# Mutating a minibinder against the protein component of ribonuclease P

The starting design was a helical minibinder of 67 residues, set against the ribonuclease P protein component from an unclassified member of the Parcubacteria group. All structures and binding effects described here were predicted by computation, not measured.

Target sequence: MLPKPHRLNRSKDISHVFQKGRSFFTKILGFKVVKNHLGVSRFGIITSIKVEKRATKRNKIKRRIREIIRLKLPDIKEGYDFLIIALPPIVDKNYQEISETIHQILQKLKLLNK

Starting binder sequence: QSREEYLAEVLAEYLAESQDELSPEEVASTVRNFFGGDKEEIRRFVEKYGSRFRPPYRRALYEVAYQ

Backbone model:
Amino acid sequence: MLPKPHRLNRSKDISHVFQKGRSFFTKILGFKVVKNHLGVSRFGIITSIKVEKRATKRNKIKRRIREIIRLKLPDIKEGYDFLIIALPPIVDKNYQEISETIHQILQKLKLLNK
Amino acid sequence: QSREEYLAEVLAEYLAESQDELSPEEVASTVRNFFGGDKEEIRRFVEKYGSRFRPPYRRALYEVAYQ
């Protein structure tokens, strides 16, 4: 579970990232990211019924993504609001595949600390 | 379904679920800005997803689509 300062959960904040965020997408998930002025990075995870119709299974996907982000937190630049959007092919991917994809997106967006 | 169509559906799902937390104006502005003001895309969104929204929200969406 993400520490509370790193949670992006207010609808106004999430809507802002949807409309203003720069994007990078792969086949299984994508990021929208916008700079904030908070000194910490915050993360919201979005799934859709198109990914998985059962809410319990969508929540499992969200928890897996949150755990991956939690473990990468020391390596991620602070000061950004992230919206992580699952795409339907993610259901066929294991933890390692999702973790590698997240890392590659962060690298390409230049949002990793060295 | 294209990635753009998928993202529009994700946005619609999210905004419709957030009606208790967002004003009609906030929902309509989010849709307009998501599509960069492109009226054809906004109209397509409202035609396809407008029924998911309560009347004040649907009216605000129609306004950004057709005004």
């Amino acid at each position: 579970m993400l520490p509370k300062p790193h949670r992006l959960n207010r609808s106004k904040d999430i809507s802002h990232v949807f409309q203003k965020g720069r994007s990078f997408f792969t086949k299984i998930l994508g990021f929208k990211v916008v700079k904030n002025h908070l000194g910490v990075s915050r993360f919201g995870i979005i799934t859709s019924i198109k990914v998985e119709k059962r809410a319990t299974k969508r929540n499992k996907i969200k928890r897996r993504i949150r755990e991956i982000i939690r473990l990468k937190l020391p390596d991620i630049k602070e000061g950004y609001d992230f919206l992580i959007i699952a795409l339907p092919p993610i259901v066929d991917k294991n933890y390692q595949e999702i973790s590698e994809t997240i890392h590659q997106i962060l690298q390409k967006l230049k949002l990793l600390n060295k | 379904q294209s990635r753009e169509e998928y993202l529009a559906e994700v946005l619609a799902e999210y905004l419709a679920e957030s009606q208790d937390e967002l004003s009609p104006e906030e929902v309509a502005s989010t849709v307009r800005n998501f599509f960069g003001g492109d009226k054809e895309e906004i109209r397509r969104f409202v035609e396809k997803y407008g029924s998911r929204f309560r009347p004040p929200y649907r009216r605000a969406l129609y306004e950004v689509a057709y005004q």

The binder's first helix supplied most of the interface. Its Val10, Leu11 and Tyr14 gathered around target Phe18, and its Leu7 lay against target Phe25 and Ile85. Binder Tyr6 and Glu13 met the target loop containing Ser48. Beyond this helix, binder Leu22, Glu26, Thr30 and Asn33 followed the target helix from Ser11 to Gln19.

Each new design was made from, and compared with, the best binder so far, called the working design.

## Design 1: E26R

The mutation E26R, in the second helix, reduced predicted binding. Binder Glu26 had formed a salt bridge with target Lys12. Arginine still touched the lysine but placed like charges together, probably turning attraction into repulsion. Glutamate was retained.

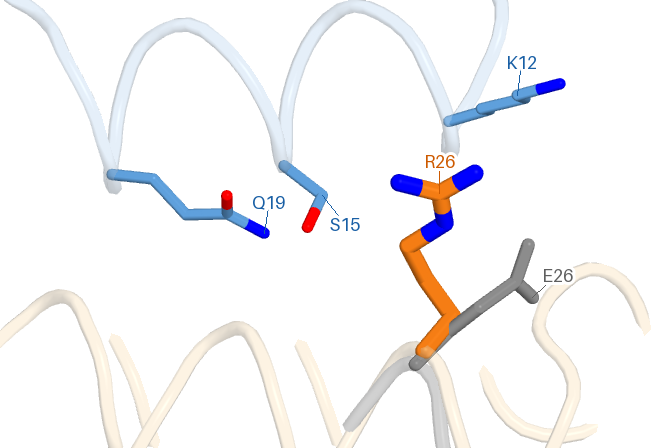
E26R near target Lys12, Ser15 and Gln19, with the old side chain gray, the new one orange and target residues blue. Throughout, dashed lines are the polar contacts of just the one model drawn; the text follows the consensus of the predictions, so the two can differ.

## Design 2: R3P and Y6F

Together, R3P and Y6F in the first helix left predicted binding essentially unchanged. Proline gave up the arginine's contact with target Phe25. Phenylalanine stayed against target Leu87 and Pro88 but lost the tyrosine's contacts with target Ser48 and Lys50 and its hydrogen bond to the Ala86 backbone. These interactions seemed dispensable or compensated, and the pair was not adopted.

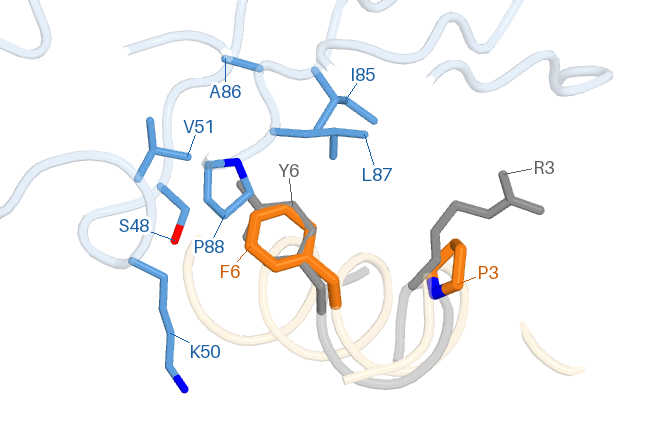
Y6F and R3P, shown with target Lys50, Ala86, Leu87 and Pro88.

## Design 3: L11A

L11A, in the first helix, was expected to reduce affinity and was discarded. Alanine still touched target Phe18, as leucine had, but its methyl group presumably covered less of the hydrophobic ring.

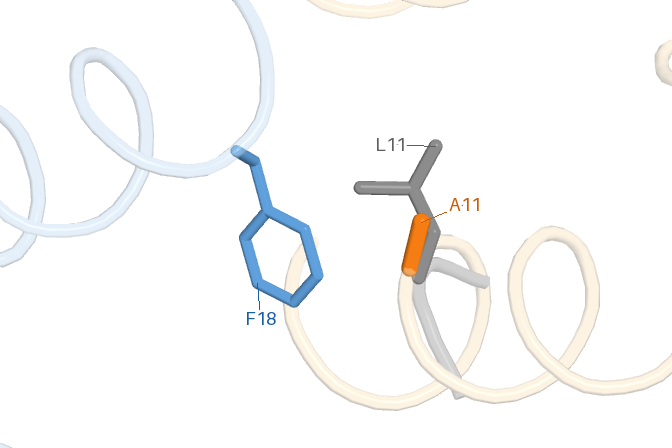
L11A beside target Phe18.

## Design 4: Y6F and R32K

Combining Y6F with R32K improved predicted binding, and this became the working design. Binder Phe6 lost the tyrosine's interactions with target Ser48 and Ala86, kept those with Lys50, Leu87 and Pro88, and gained Val51. A ring without a hydroxyl may suit this largely nonpolar patch. Binder position 32, in the second helix, made no steady target contact before or after. Neither mutation was tried alone, so the credit belonged to the pair.

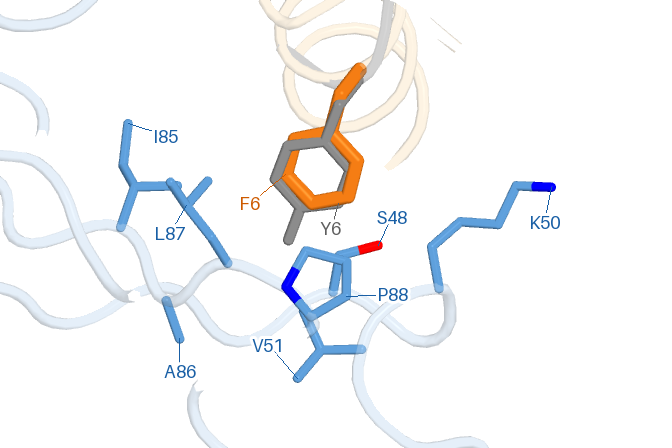
Y6F among target Lys50, Val51, Leu87 and Pro88.

## Design 5: E26R

In the new working design, E26R greatly reduced predicted binding and was rejected. Once more, the salt bridge to target Lys12 gave way to neighboring positive charges, supporting the inference that this site favored an acid.

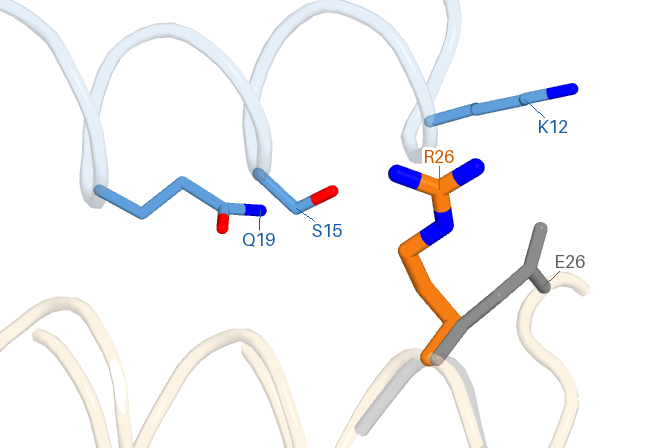
E26R alongside target Lys12, Ser15 and Gln19.

## Design 6: V10S

Predicted binding fell sharply with V10S in the first helix. Valine had rested against target Phe18, whereas serine only grazed target Phe18 and Ile85. Binder Glu13 also lost its hydrogen bond to target Ser48. A small polar group probably matched this hydrophobic surface poorly, and valine stayed.

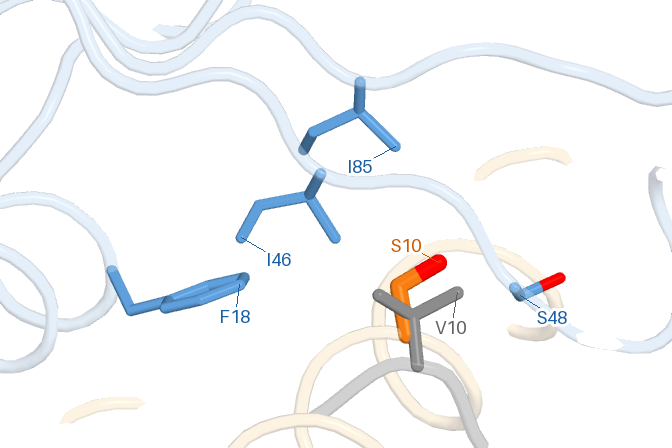
V10S with target Phe18, Ser48 and Ile85.

## Design 7: L7M

L7M, in the first helix, was expected to enhance affinity and was carried forward. Like leucine, methionine contacted target Phe25 and Ile85, where its flexible, unbranched chain may have fitted more comfortably. Binder Tyr14 gained a hydrogen bond to the backbone of target Ser11 but left target Ile46, and binder Glu9 lost its salt bridge to target Lys50. These mixed changes did not clearly explain the gain.

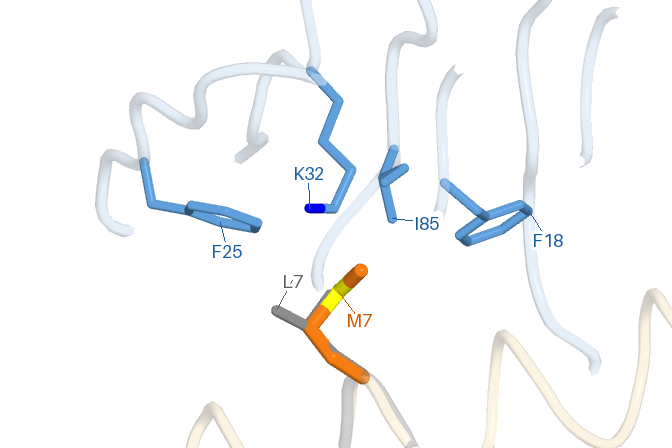
L7M near target Phe25 and Ile85.

## Design 8: F6M

With F6M, predicted binding was greatly reduced. Binder Phe6 had touched target Val51, Leu87 and Pro88, but methionine kept only Pro88. A broad, rigid ring apparently spanned this patch better than a flexible chain, and it was retained.

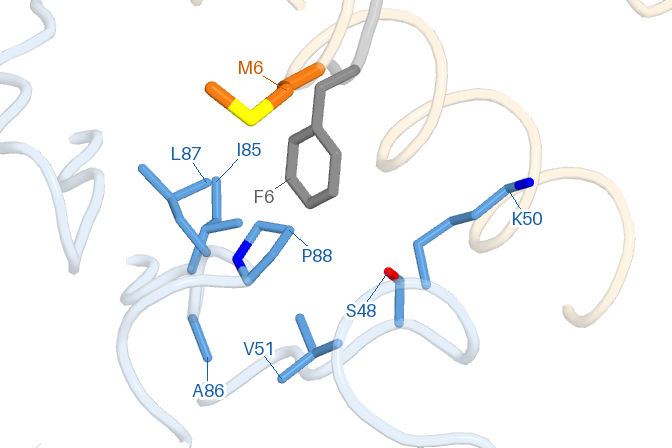
F6M beside target Val51, Leu87 and Pro88.

## Design 9: F6M and L22A

Pairing F6M with the loop mutation L22A strongly reduced predicted binding. Binder Phe6 had met target Val51, Leu87 and Pro88, while binder Leu22 had met target Ser11 and Lys12. The variant could not be placed reliably, leaving its contacts and the separate effect of L22A uncertain. Neither mutation was kept.

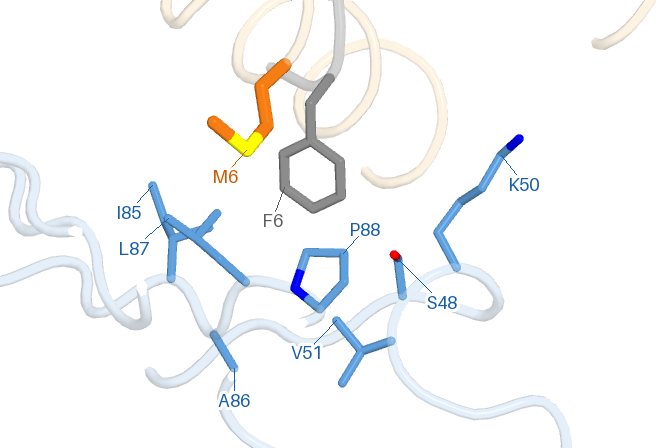
F6M with target Val51, Leu87 and Pro88.

## Design 10: F6N

F6N was expected to reduce affinity substantially and was set aside. Asparagine lost the ring's contact with target Val51 and only brushed Leu87 and Pro88, while binder Glu13 lost its hydrogen bond to target Ser48. Since nonpolar methionine had also fared badly, ring size and shape probably mattered beyond hydrophobicity alone.

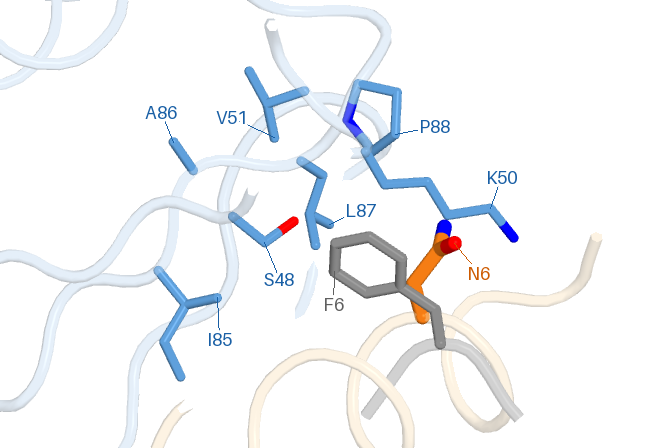
F6N near target Ser48, Val51, Leu87 and Pro88.

## Design 11: E13T

The first-helix mutation E13T greatly reduced predicted binding. Glutamate had formed hydrogen bonds with target Ser48 and the backbone of Ile49. Threonine made only glancing contact there, probably because it was too short to reach those partners. Glutamate was kept.

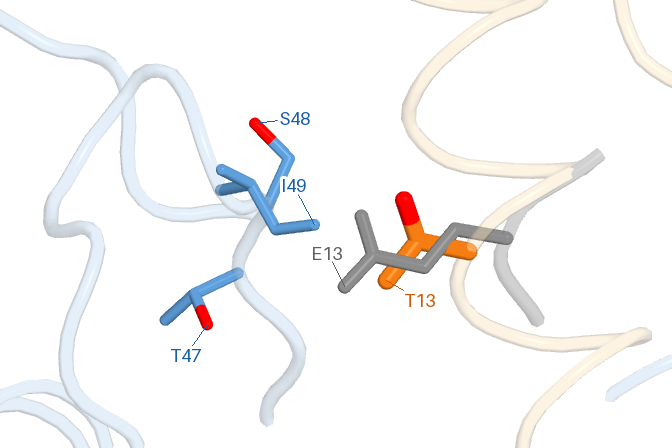
E13T facing target Thr47, Ser48 and Ile49.

## Design 12: E21D and L22I

E21D and L22I, where the first helix entered a loop, together caused a large reduction in predicted binding and were dropped. Binder Asp21 kept a hydrogen bond to target Ser11 but lost the glutamate's packing there. Binder Ile22 still touched target Ser11 but no longer Lys12. Shortening one side chain, moving the branch in the other, or both may have loosened the fit.

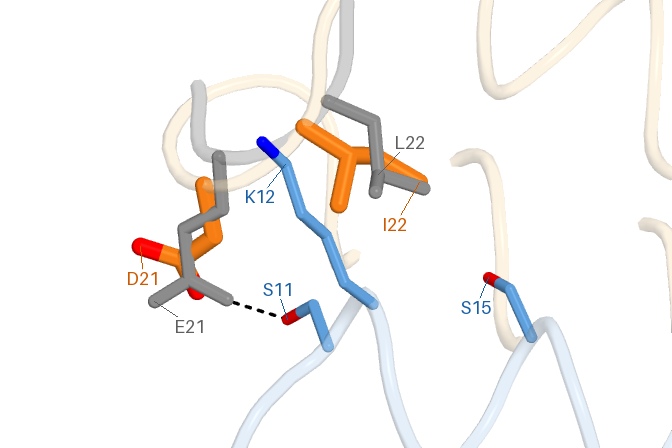
L22I and E21D with target Ser11, Lys12 and Ser15.

## Design 13: T30F

Predicted binding was greatly reduced by T30F in the second helix, and the mutation was rejected. Threonine had lain against target Ser15 and hydrogen-bonded to target Gln19. A bulky ring may not have fitted there, but no dependable model of the complex emerged to confirm this.

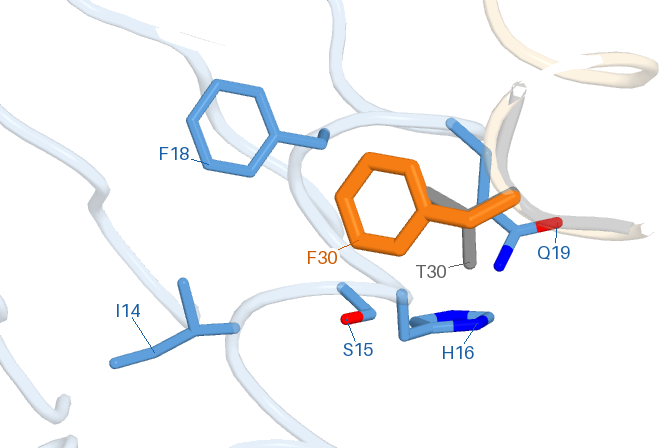
T30F, laid onto the earlier design's pose, near target Ser15, Phe18 and Gln19.

## Design 14: T30S

T30S was expected to reduce affinity sharply. Serine formed hydrogen bonds with target Ser15 and Gln19 but lost the threonine's packing against Ser15, and binder Tyr14 lost its bond to the target Ser11 backbone. With larger and smaller replacements both disfavored, a close steric fit seemed important. Threonine remained.

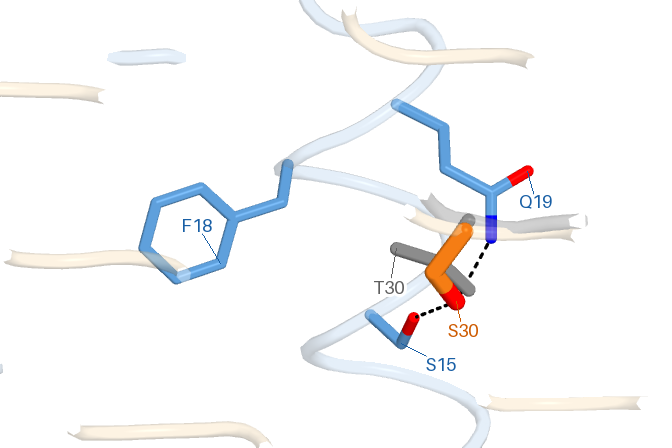
T30S beside target Ser15 and Gln19.

## Design 15: E9Q

E9Q, in the first helix, reduced predicted binding and was not kept. Both side chains touched target Lys50, but binder Glu13 lost its packing against target Ile49. Although the working design lacked a salt bridge at position 9, removing the charge may have weakened a longer-range attraction to the lysine.

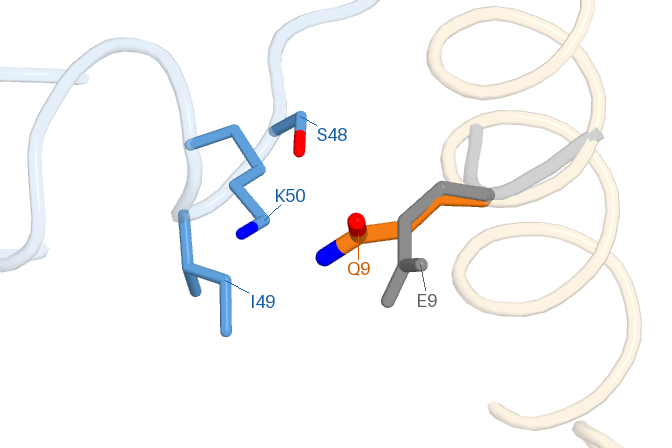
E9Q near target Ser48, Ile49 and Lys50.

## Design 16: N33G

N33G, in the second helix, improved predicted binding and entered the working design. Asparagine had touched and hydrogen-bonded to target Gln19, which glycine scarcely reached. That glutamine also lost its bond to binder Thr30 but gained one to the backbone of binder Ser29, while binder Leu22 reached target Ser15. Glycine usually destabilizes helices, but here removing a side chain may have let the surfaces settle together.

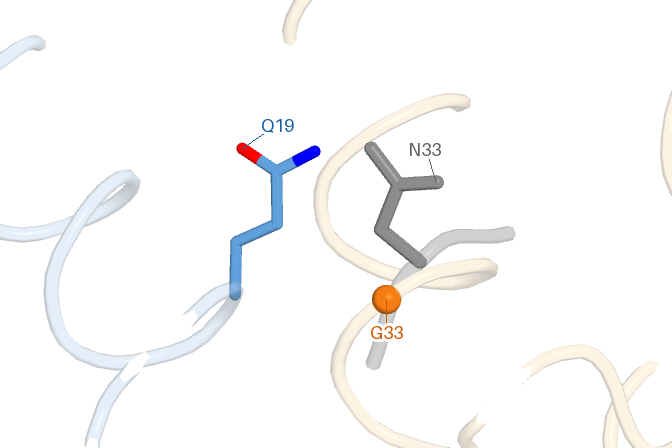
N33G opposite target Gln19.

## Design 17: R3P

On its own, R3P left predicted binding about the same and was not adopted. The arginine's contact with target Phe25 disappeared, while binder Val10 gained contact with target Ile85. The lost interaction was probably minor or offset.

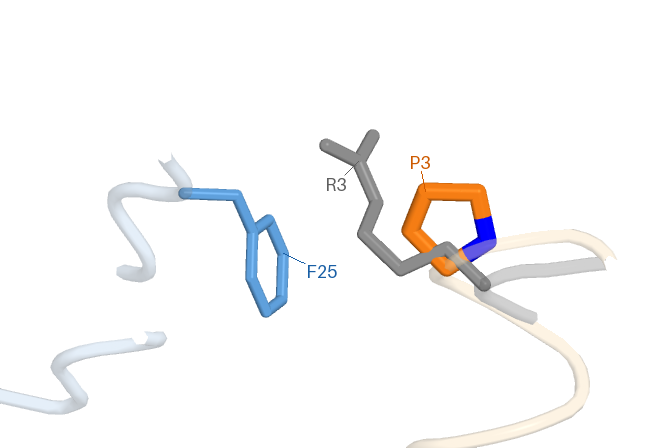
R3P beside target Phe25.

## Design 18: Y66F

Predicted binding was essentially unchanged by Y66F in the fourth helix. Neither ring made steady contact with the target, and the loss of contact between binder Leu22 and target Ser15 carried no evident cost. Tyrosine stayed.

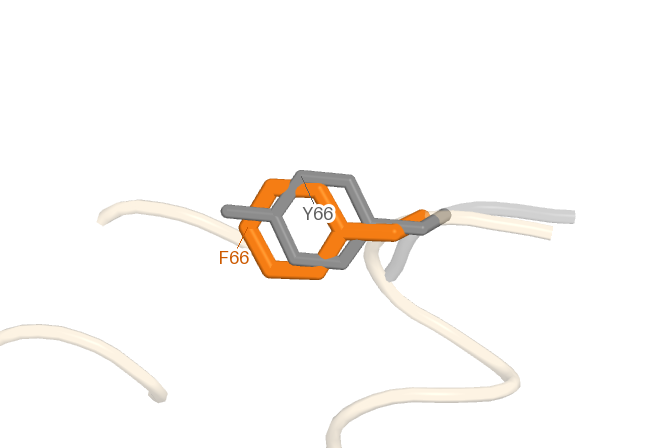
Y66F, with no target residue close enough to be drawn.

## Design 19: S18L

S18L, in the first helix, greatly reduced predicted binding and was discarded. Serine had only skimmed target Ser11, and leucine found no steady partner. However, binder Tyr14 lost its hydrogen bonds to target Ser11, and binder Arg3 left target Phe25. The added bulk may have shifted how the helix sat.

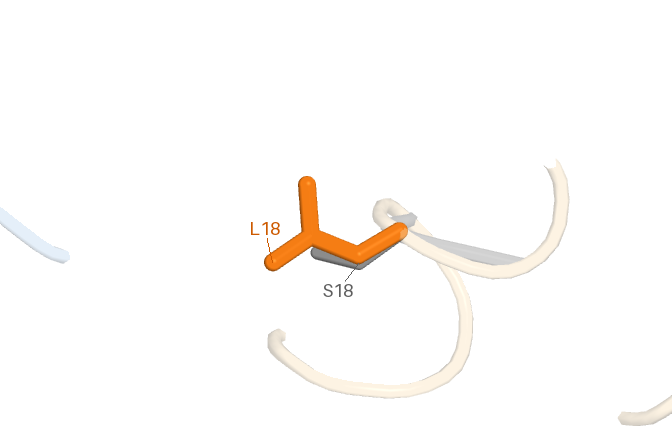
S18L, with the old binder laid onto the new pose and no target residue near enough to be drawn.

## The final design and the target's preferences

Design 16 was the best overall, carrying Y6F, L7M, R32K and N33G. Its predicted binding was greatly improved over the start, and its interface was modeled with confidence.

Final binder sequence: QSREEFMAEVLAEYLAESQDELSPEEVASTVKGFFGGDKEEIRRFVEKYGSRFRPPYRRALYEVAYQ

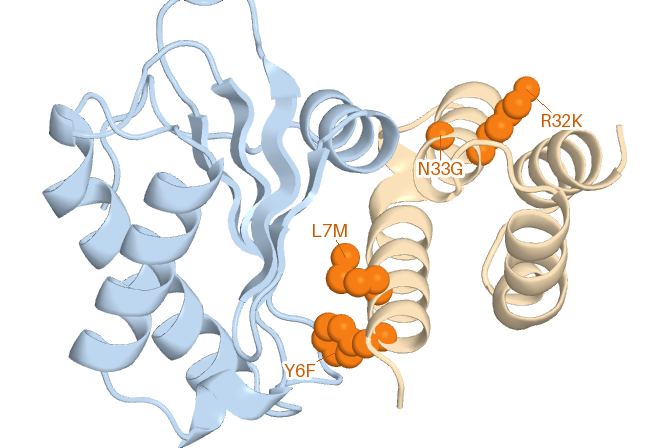
The final complex, with the target pale blue, the binder pale orange and side chains that differ from the start as orange spheres.

The predictions favored a hydrophobic face on the binder's first helix: phenylalanine at position 6 against target Val51, Leu87 and Pro88, methionine at 7 against target Phe25 and Ile85, and valine at 10 and leucine at 11 against target Phe18. Binder Tyr14 and Phe34 also met that ring but were never varied.

Around this core, they favored binder glutamates at 9 near target Lys50, at 13 for hydrogen bonds to the target's Ser48 loop, and at 26 opposite target Lys12. Along the target helix, they preferred binder Ser18, Thr30 and Gly33, with the Glu21 and Leu22 pair intact. They argued against removing the ring at binder position 6, shortening side chains at 10, 11, 13 or 30, adding bulk at 18 or 30, neutralizing 9, or placing a positive charge at 26.